User: The target is a ubiquitin-like domain-containing protein from Chlamydomonadales. Its sequence: MDEGESINVRFRHAAGDLGPFAFSEASSVQVLKDKVFAEWPKDGLWSKEPPSQPADVRLIISGKFLDSAKQLKEYKRDMGEVKPDTVVTMLVHIRPQPAPTKQQGTQTPQKQEQKGCGCIIC
The starting binder, a 77-residue minibinder: SLLLLKKKLKRKLRRIRRMLKREIKRKVKSKRKKRRLFEILEENFDAMEKRIEREASESMEEDIDEFAEYMLEEIRQ

Here is the predicted structure of the unmutated complex.
């Protein structure tokens, strides 16, 4: 009995739930983000906006966004009563991608507002 | 002061909570998705209200805004 306590975590998203998975209380939040990224399902609603990298995963517990560099035990106050059989629920938010590759339709600047076409005849 | 900050945050939270509930009712077609979004909304906002009483801070305004954007994106989808 030489390890730190384990915390069972379930990740809740609009598409469904992931887990629960067990993590050491000394695990960093980054480890949790890596797990969510690795376990992200490839089908159904999960595939509409998948994370591109673990950093895209934002975790929320009790209204607080978790800092990747901190350990789970630093958030135990926000988890409520944590017993060995308790499953802690965290919300998952996937960061929106800034301007992805769907800009293809704008490489031909065809539809800018041309005042020439807005002449009185058109 | 801290008291004014708490009052400001609570008012913003209540306003945004009400707006999001209305958007869910109006725009979400699936009964199953609607129920799930209401659950996520209520759990997170209840926790935020408790957090305001415990440790209100200016950064909470950003957290509220980011969560609202997340919910609106899910509603629109």
């Amino acid at each position: 009995m030489d390890e730190g306590e384990s915390i069972n975590v379930r990740f809740r998203h609009a598409a469904g739930d992931l887990g629960p998975f067990a993590f050491s209380e000394a695990s960093s939040v980054q480890v949790l983000k890596d797990k969510v990224f690795a376990e992200w399902p490839k089908d159904g609603l999960w595939s509409k906006e998948p994370p591109s990298q673990p950093a895209d995963v934002r975790l929320i517990i009790s209204g607080k966004f978790l800092d990747s560099a901190k350990q789970l035990k630093e958030y135990k106050r926000d988890m409520g009563e944590v017993k060995p059989d308790t499953v802690v629920t965290m919300l998952v938010h996937i960061r929106p991608q800034p301007a992805p590759t769907k800009q293809q339709g704008t490489q031909t600047p065809q539809k800018q507002e041309q005042k020439g076409c807005g002449c009185i005849i058109c | 002061s801290l008291l004014l900050l708490k009052k400001k945050l609570k008012r913003k939270l209540r306003r945004i909570r009400r707006m999001l509930k209305r958007e869910i009712k109006r725009k979400v077609k699936s009964k199953r998705k609607k129920r799930r979004l209401f659950e996520i909304l209520e759990e997170n906002f209840d926790a935020m209200e408790k957090r305001i009483e415990r440790e209100a801070s200016e950064s909470m305004e950003e957290d509220i805004d980011e969560f609202a954007e997340y919910m609106l994106e899910e509603i629109r989808q």
The structures and binding outcomes discussed here all come from computer prediction; none was measured. The first step is Ile40→Met, in the binder's helix 2. Is this mutation harmful or helpful?

Reply: Helpful, apparently: the model predicts a plainly better binder, so Met40 joins the parent sequence. Ile40 touches only the target's Leu91. Met40 keeps that contact and also reaches Arg12, His13 and Ala14. A likely reason is that methionine's long, flexible side chain covers more of this mixed surface than the shorter, branched isoleucine.

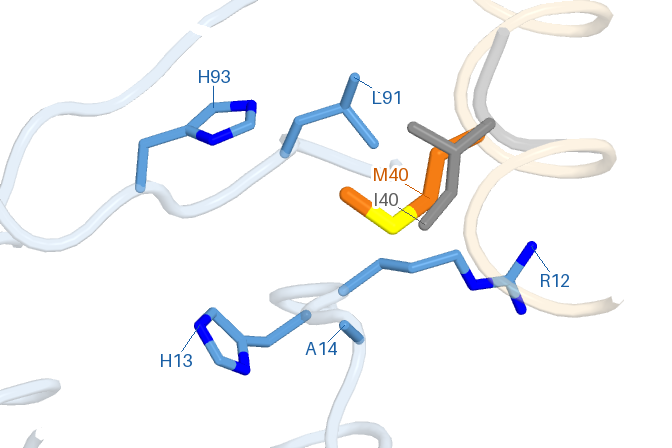
Ile40→Met in close-up, with the old side chain in gray, the new one in orange and the target's Arg12, His13, Ala14, Leu91 and His93 in blue. The close-ups each come from a single predicted structure, whose polar contacts are dashed; only those that persist from model to model count as bonds in the text.

User: Next is Arg51→Gln, further along helix 2. Is this variant a poorer binder of the target than the parent sequence?

Reply: Yes, a poorer binder by prediction, and plainly so; Arg51 stays. The arginine's side chain hydrogen-bonds to the backbone of the target's Ser62 and lies against Lys64, even though both of those side chains are positive. The glutamine variant isn't placed confidently, so its contacts can't be read. Glutamine is shorter and uncharged, and it may simply not replace what arginine does here.

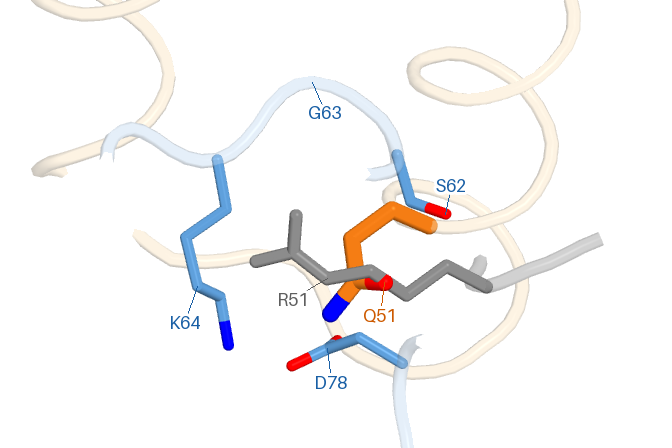
Arg51→Gln beside the target's Ser62, Gly63, Lys64 and Asp78.

User: Now Gln77→Ile, at the last residue of the binder, in the loop after helix 3. If this were the only difference from the parent sequence, would predicted binding remain the same?

Reply: Yes, it would remain about the same, so Gln77 is kept. Gln77 makes only slight contact with the target's Glu49, while Ile77 rests against it more fully. Meanwhile, Met40 loses its contact with Ala14. The small gain is probably worth little, since a greasy side chain finds no greasy partner in a glutamate.

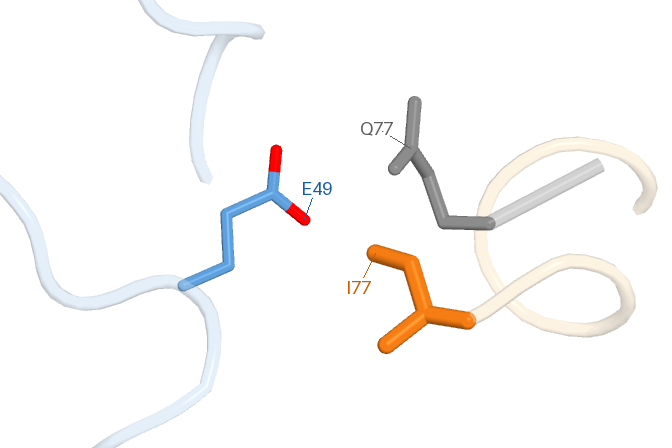
Gln77→Ile at the end of the binder, near the target's Glu49.

User: The next step joins three mutations: Arg36→Leu/Ala47→Gly in helix 2 and Glu74→Gln in helix 3. Are they harmful or helpful together?

Reply: Helpful, apparently, and by a large margin in the predictions. All three enter the parent sequence. Arg36 has real bonds to lose: a salt bridge with the target's Asp17 and hydrogen bonds to the backbone of His13, Ala14 and Gly16. But it also sits near Arg12, a like charge. Leu36 instead packs against Arg12 and Ala14. Gly47 gives up most of Ala47's contact with Ser62, and Gln74 removes a negative charge close to Glu49. Relief of like-charge repulsion at positions 36 and 74 may contribute, but the three changes arrive together, so none can take the credit alone.

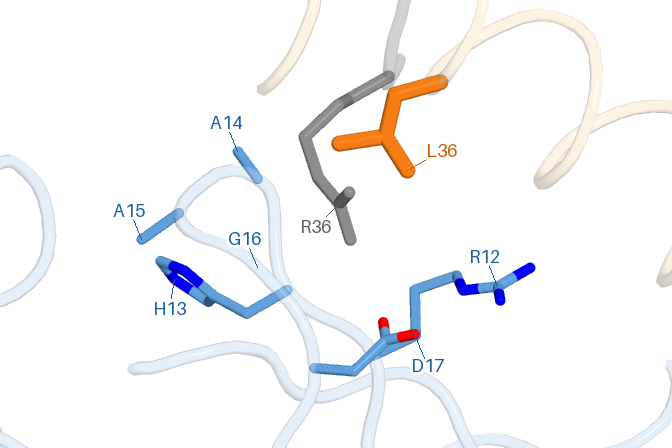
Arg36→Leu, one of three mutations in this step, near the target's Arg12, His13, Ala14, Ala15, Gly16 and Asp17.

User: Another triple: Arg54→Tyr in helix 2 with Asp63→Asn/Glu66→Trp in helix 3. Is this variant a poorer binder than the parent sequence?

Reply: Yes, a far poorer binder, according to the model, and the parent sequence is unchanged. In the parent, Arg54 forms a salt bridge with the target's Asp78, and Glu66 forms one with Arg58 while resting on Phe65. Asp63 has only marginal contact with Gly63 and Lys64. None of the three new side chains is confidently placed. Tyrosine and tryptophan can't supply the lost charges, which may matter, but the step doesn't show which mutation does the damage.

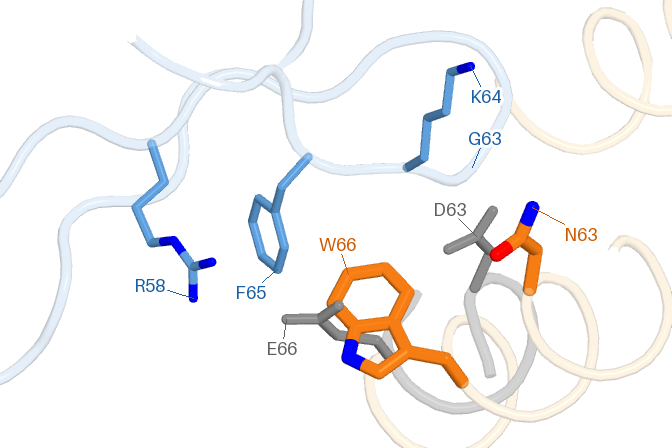
Asp63→Asn and Glu66→Trp near the target's Arg58, Gly63, Lys64 and Phe65.

User: What about Gly47→Lys, in the middle of helix 2? If it were the only difference from the parent sequence, would binding remain the same?

Reply: No, it would decrease sharply, by prediction, so Gly47 stays. The glycine lies close to the target's Ser62 but hardly contacts it. The lysine has no reliable position in the model. The probable problem is size: a long, charged chain is introduced where the parent has no side chain at all.

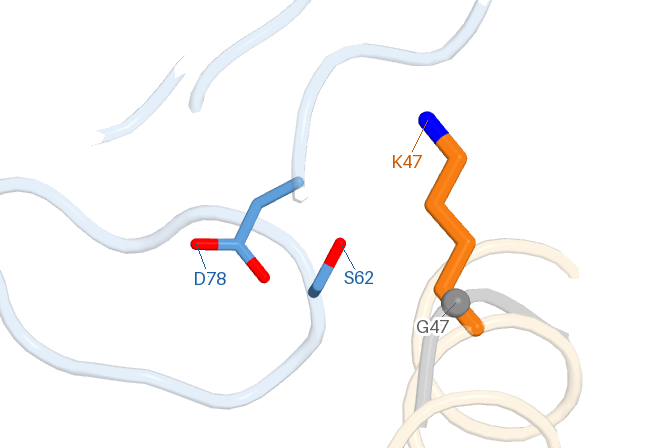
Gly47→Lys near the target's Ser62 and Asp78.

User: Then Leu36→Thr/Asn44→Thr in helix 2, together with Phe67→Leu in helix 3. Harmful or helpful?

Reply: Harmful, apparently, and severely so in the predictions; the parent sequence stands. Thr36 loses Leu36's packing on the target's Arg12 and Ala14. Thr44 touches Leu91 but drops Asn44's side-chain hydrogen bonds to the backbone of Ser62 and Gly63. Leu67 keeps Gly63 but loses Ile60 and Leu91, both of which Phe67 reaches. The shared theme is probably smaller side chains covering less surface, though the three effects can't be separated.

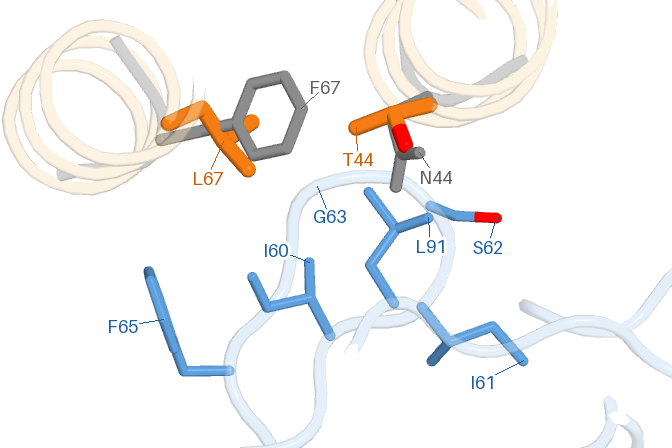
Asn44→Thr and Phe67→Leu near the target's Ile60, Ile61, Ser62, Gly63, Phe65 and Leu91.

User: Back to position 40 with Met40→Tyr. Is this variant a poorer binder of the target than the parent sequence?

Reply: Yes, much poorer, the model predicts, and Met40 remains. In the parent, Met40 packs against the target's Leu91. Tyr40 has no confident placement, so there are no new contacts to interpret. A bulky, rigid ring may fit badly where a slim, flexible chain is accommodated.

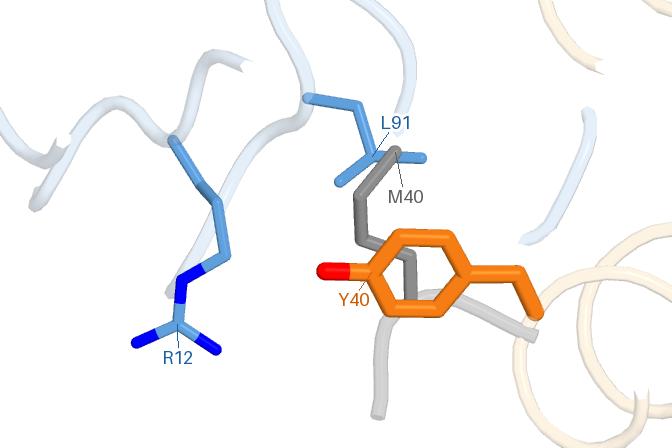
Met40→Tyr near the target's Arg12 and Leu91.

User: In helix 3, consider Tyr70→Arg. If that were the only difference from the parent sequence, would binding remain the same?

Reply: No, it would decrease, plainly though not drastically, in the predictions. Tyr70 is kept. It packs on the target's Ile60, Phe65, Leu91 and His93. Arg70 holds on to Phe65 and His93 but loses Ile60 and Leu91, and its charge comes near that of Arg58. Swapping an aromatic ring for a positive charge likely suits this largely greasy, partly positive patch poorly.

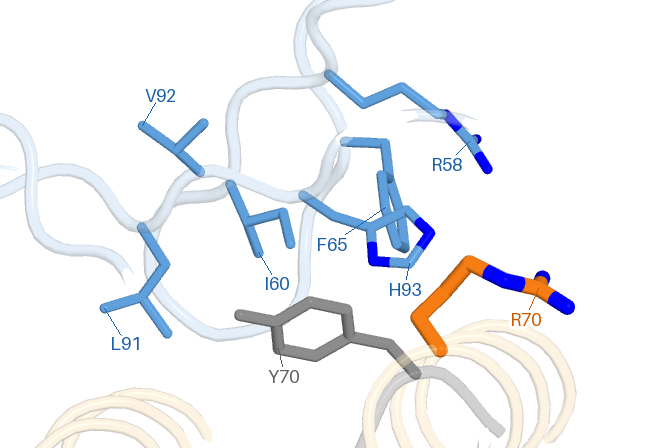
Tyr70→Arg near the target's Arg58, Ile60, Phe65, Leu91, Val92 and His93.

User: Next, Asp63→Trp, at the start of helix 3's contact with the target. Harmful or helpful?

Reply: Harmful, apparently, with a large predicted loss, so Asp63 stays. The aspartate only grazes the target's Gly63 and Lys64, so little contact is given up. Trp63 can't be placed with confidence. Its bulk is the likeliest trouble at a site where the parent makes only light contact.

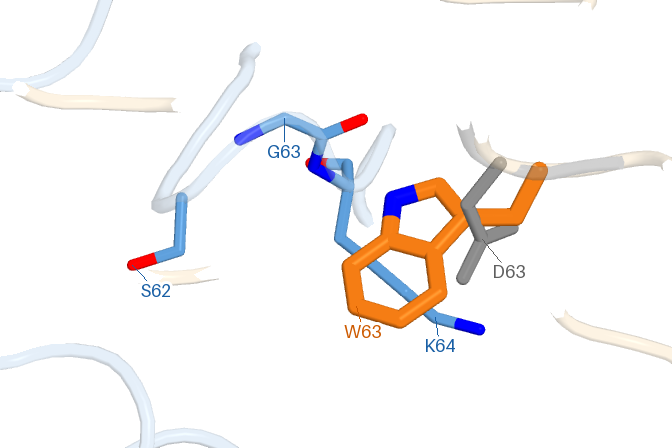
Asp63→Trp near the target's Ser62, Gly63 and Lys64.

User: Return to the last residue, this time with Gln77→Phe. Is the variant a poorer binder than the parent sequence?

Reply: No, it is a far better binder by prediction, and Phe77 enters the parent sequence. Gln77 has one hydrogen bond, to the target's Glu49. Phe77 packs across His13, Ala14, Ala15, Leu45, Lys48 and Glu49. Nearby, Tyr70 gains contact with Val92 and a side-chain hydrogen bond to its backbone, and Gln74 gains one to the backbone of Ala14. A large aromatic ring probably fills a site that the glutamine leaves mostly uncovered.

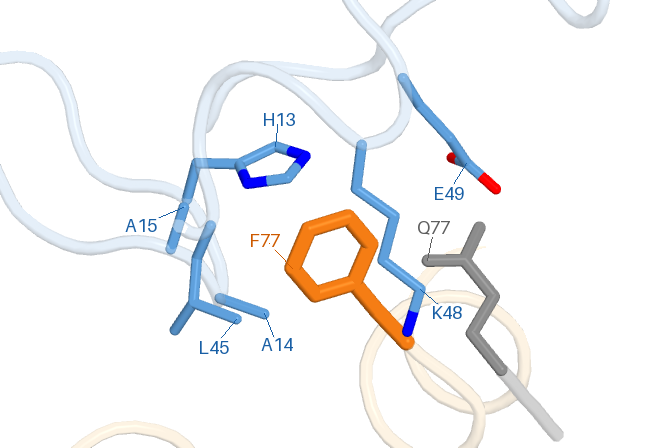
Gln77→Phe near the target's His13, Ala14, Ala15, Leu45, Lys48 and Glu49.

User: Does it have to be aromatic? Take Phe77→Leu: if it were the only difference from the parent sequence, would binding remain the same?

Reply: No, it would decrease greatly, the model predicts, so Phe77 stays. Leu77 keeps no steady contact with the target, losing all six residues that Phe77 covers. Gln74 also loses its hold on Ala14. Leucine is greasy too, so greasiness alone doesn't seem to be enough; the ring's size and flat shape probably matter.

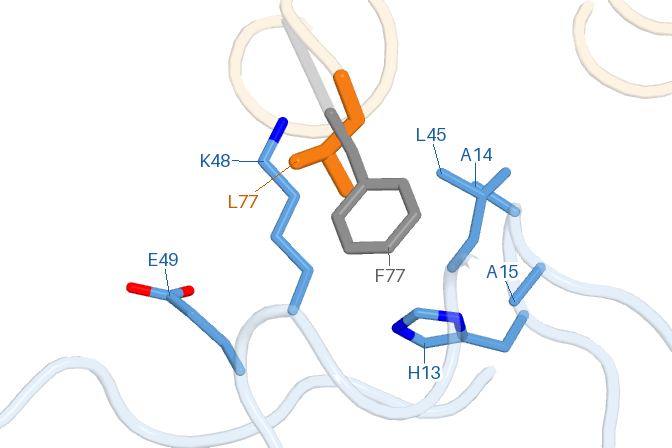
Phe77→Leu near the target's His13, Ala14, Ala15, Leu45, Lys48 and Glu49.

User: Now Tyr70→Asp. Harmful or helpful?

Reply: Harmful, apparently, and strongly so in the predictions; Tyr70 remains. Asp70 still touches the target's Ile60 and His93, and hydrogen-bonds to His93. It loses Leu91 and Val92, including the bond to Val92's backbone. A small, charged side chain is likely a poor substitute for a ring among these greasy residues.

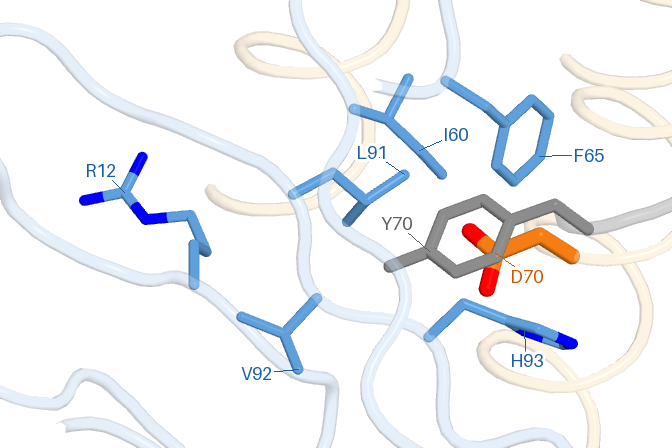
Tyr70→Asp near the target's Arg12, Ile60, Phe65, Leu91, Val92 and His93.

User: Consider Glu43→Trp, in helix 2. Is it a poorer binder of the target than the parent sequence?

Reply: Yes, plainly poorer by prediction, and Glu43 is kept. The contacts don't explain why: both the glutamate and the tryptophan have only a marginal touch on the target's Thr89. What can be said is that the added bulk gains no new contact.

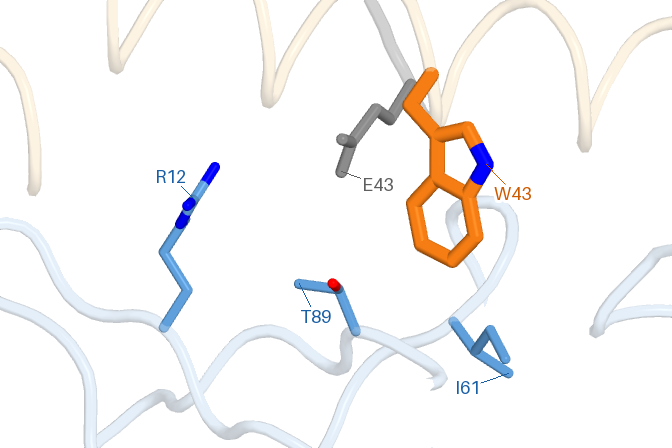
Glu43→Trp near the target's Arg12, Ile61 and Thr89.

User: Another triple: Glu39→Asp/Asn44→Leu in helix 2 and Tyr70→Leu in helix 3. If these were the only differences from the parent sequence, would binding remain the same?

Reply: No, it would decrease greatly, according to the model, so the parent sequence holds. Asp39 loses Glu39's salt bridge with the target's Arg12, perhaps because its side chain is shorter. Leu44 still packs on Leu91 but can't make Asn44's hydrogen bonds to the backbone of Ser62 and Gly63. Leu70 loses Ile60, Leu91 and Val92. Each loss is plausible as a cause, and none is isolated.

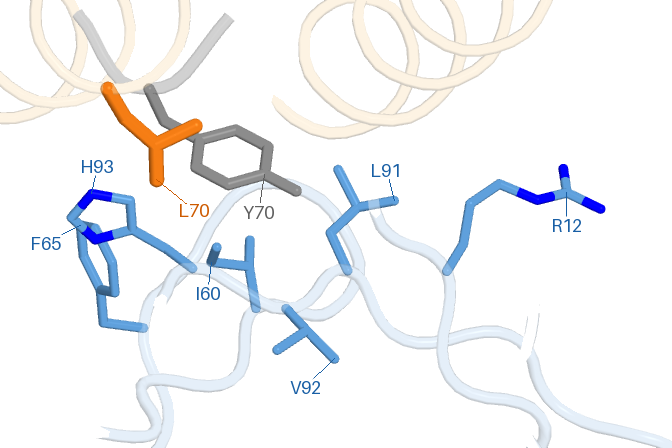
Tyr70→Leu, one of three mutations in this step, near the target's Arg12, Ile60, Phe65, Leu91, Val92 and His93.

User: Helix 1 hasn't come up yet. Is Leu13→Ala harmful or helpful?

Reply: Neither, apparently: predicted binding is about the same, and Leu13 stays. Neither side chain has steady contact with the target, which fits the flat result.

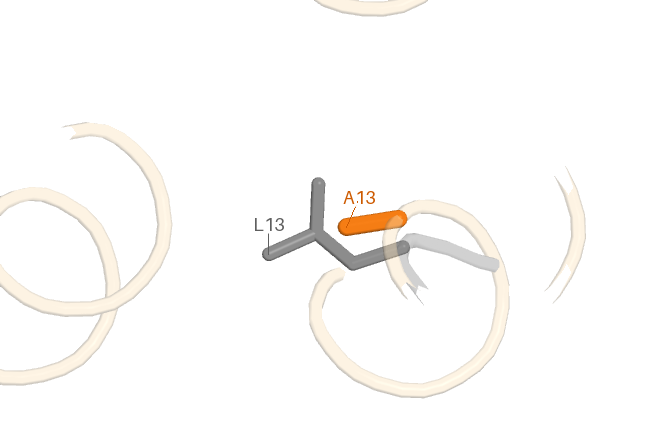
Leu13→Ala in helix 1, with no target residue close enough to be drawn.

User: And Asp63→Gly, in helix 3? Is this variant a poorer binder than the parent sequence?

Reply: No, a roughly equivalent binder by prediction, so Asp63 is retained. Aspartate and glycine alike only skim the target's Gly63. The aspartate's side chain therefore seems to contribute little to binding.

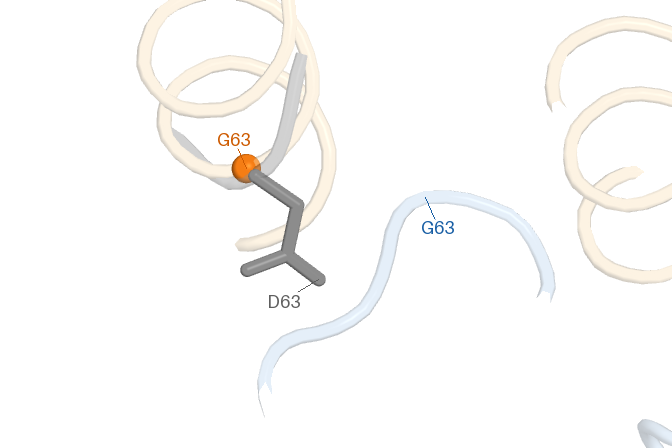
Asp63→Gly near the target's Gly63.

User: Then Glu66→Gln, also in helix 3. If it were the only difference from the parent sequence, would binding remain the same?

Reply: Yes, it would remain about the same, the predictions say, and Glu66 stays. Gln66 gives up the salt bridge with the target's Arg58 but still packs on Phe65. That packing may be the more important part of this residue's role.

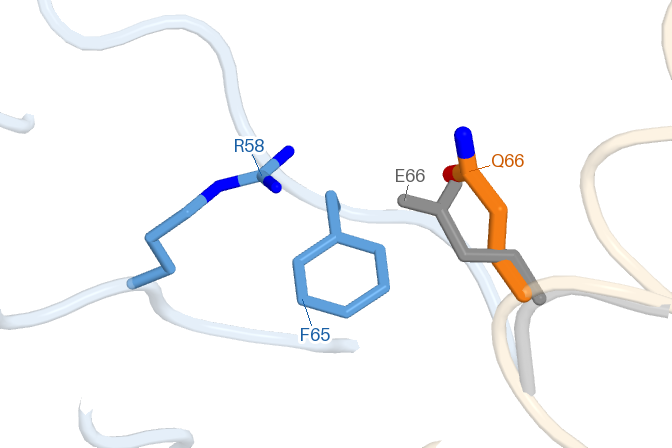
Glu66→Gln near the target's Arg58 and Phe65.

User: Which sequence is best overall, then?

Reply: The parent sequence as it stands since Gln77→Phe, predicted to bind far better than the starting design. It carries Arg36→Leu, Ile40→Met, Ala47→Gly, Glu74→Gln and Gln77→Phe: SLLLLKKKLKRKLRRIRRMLKREIKRKVKSKRKKRLLFEMLEENFDGMEKRIEREASESMEEDIDEFAEYMLEQIRF

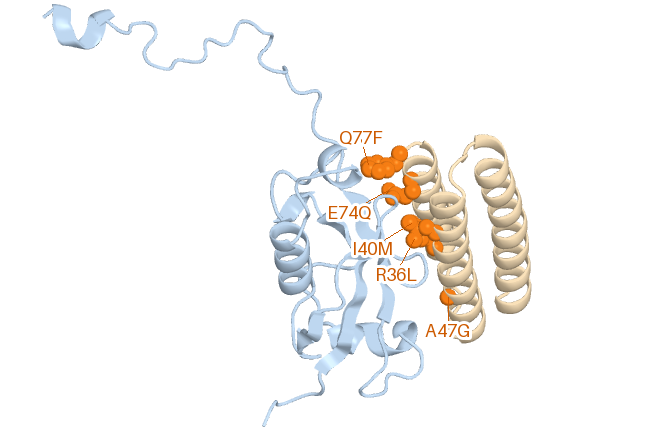
The whole final complex, with the target in pale blue, the binder in pale orange and the side chains that differ from the start as orange spheres.

User: So what does this target want from a binder?

Reply: The predictions favor helices 2 and 3 plus the final residue as the working surface. At position 77 they favor phenylalanine, over glutamine and leucine alike, to cover the target's His13 to Ala15 and Leu45 to Glu49. At 70 they favor tyrosine against Ile60, Leu91, Val92 and His93; arginine and aspartate both do worse. At 40, a slim, flexible methionine is preferred to isoleucine or tyrosine.

Polar side chains matter at the edges. Arginine at 51 is favored over glutamine near Ser62 and Lys64. Asn44, Arg54 and Phe67 make good contacts, and Glu39 pairs with Arg12, but their replacements were tried only in groups, so their individual worth is unproven. The same doubt covers Leu36 and Gln74.

Avoid bulk at 63, where aspartate and glycine serve equally well but tryptophan does not, and avoid lysine at 47. Tryptophan at 43 is also disfavored, for no visible reason. At 66, glutamate and glutamine look interchangeable, so a salt bridge with Arg58 appears optional.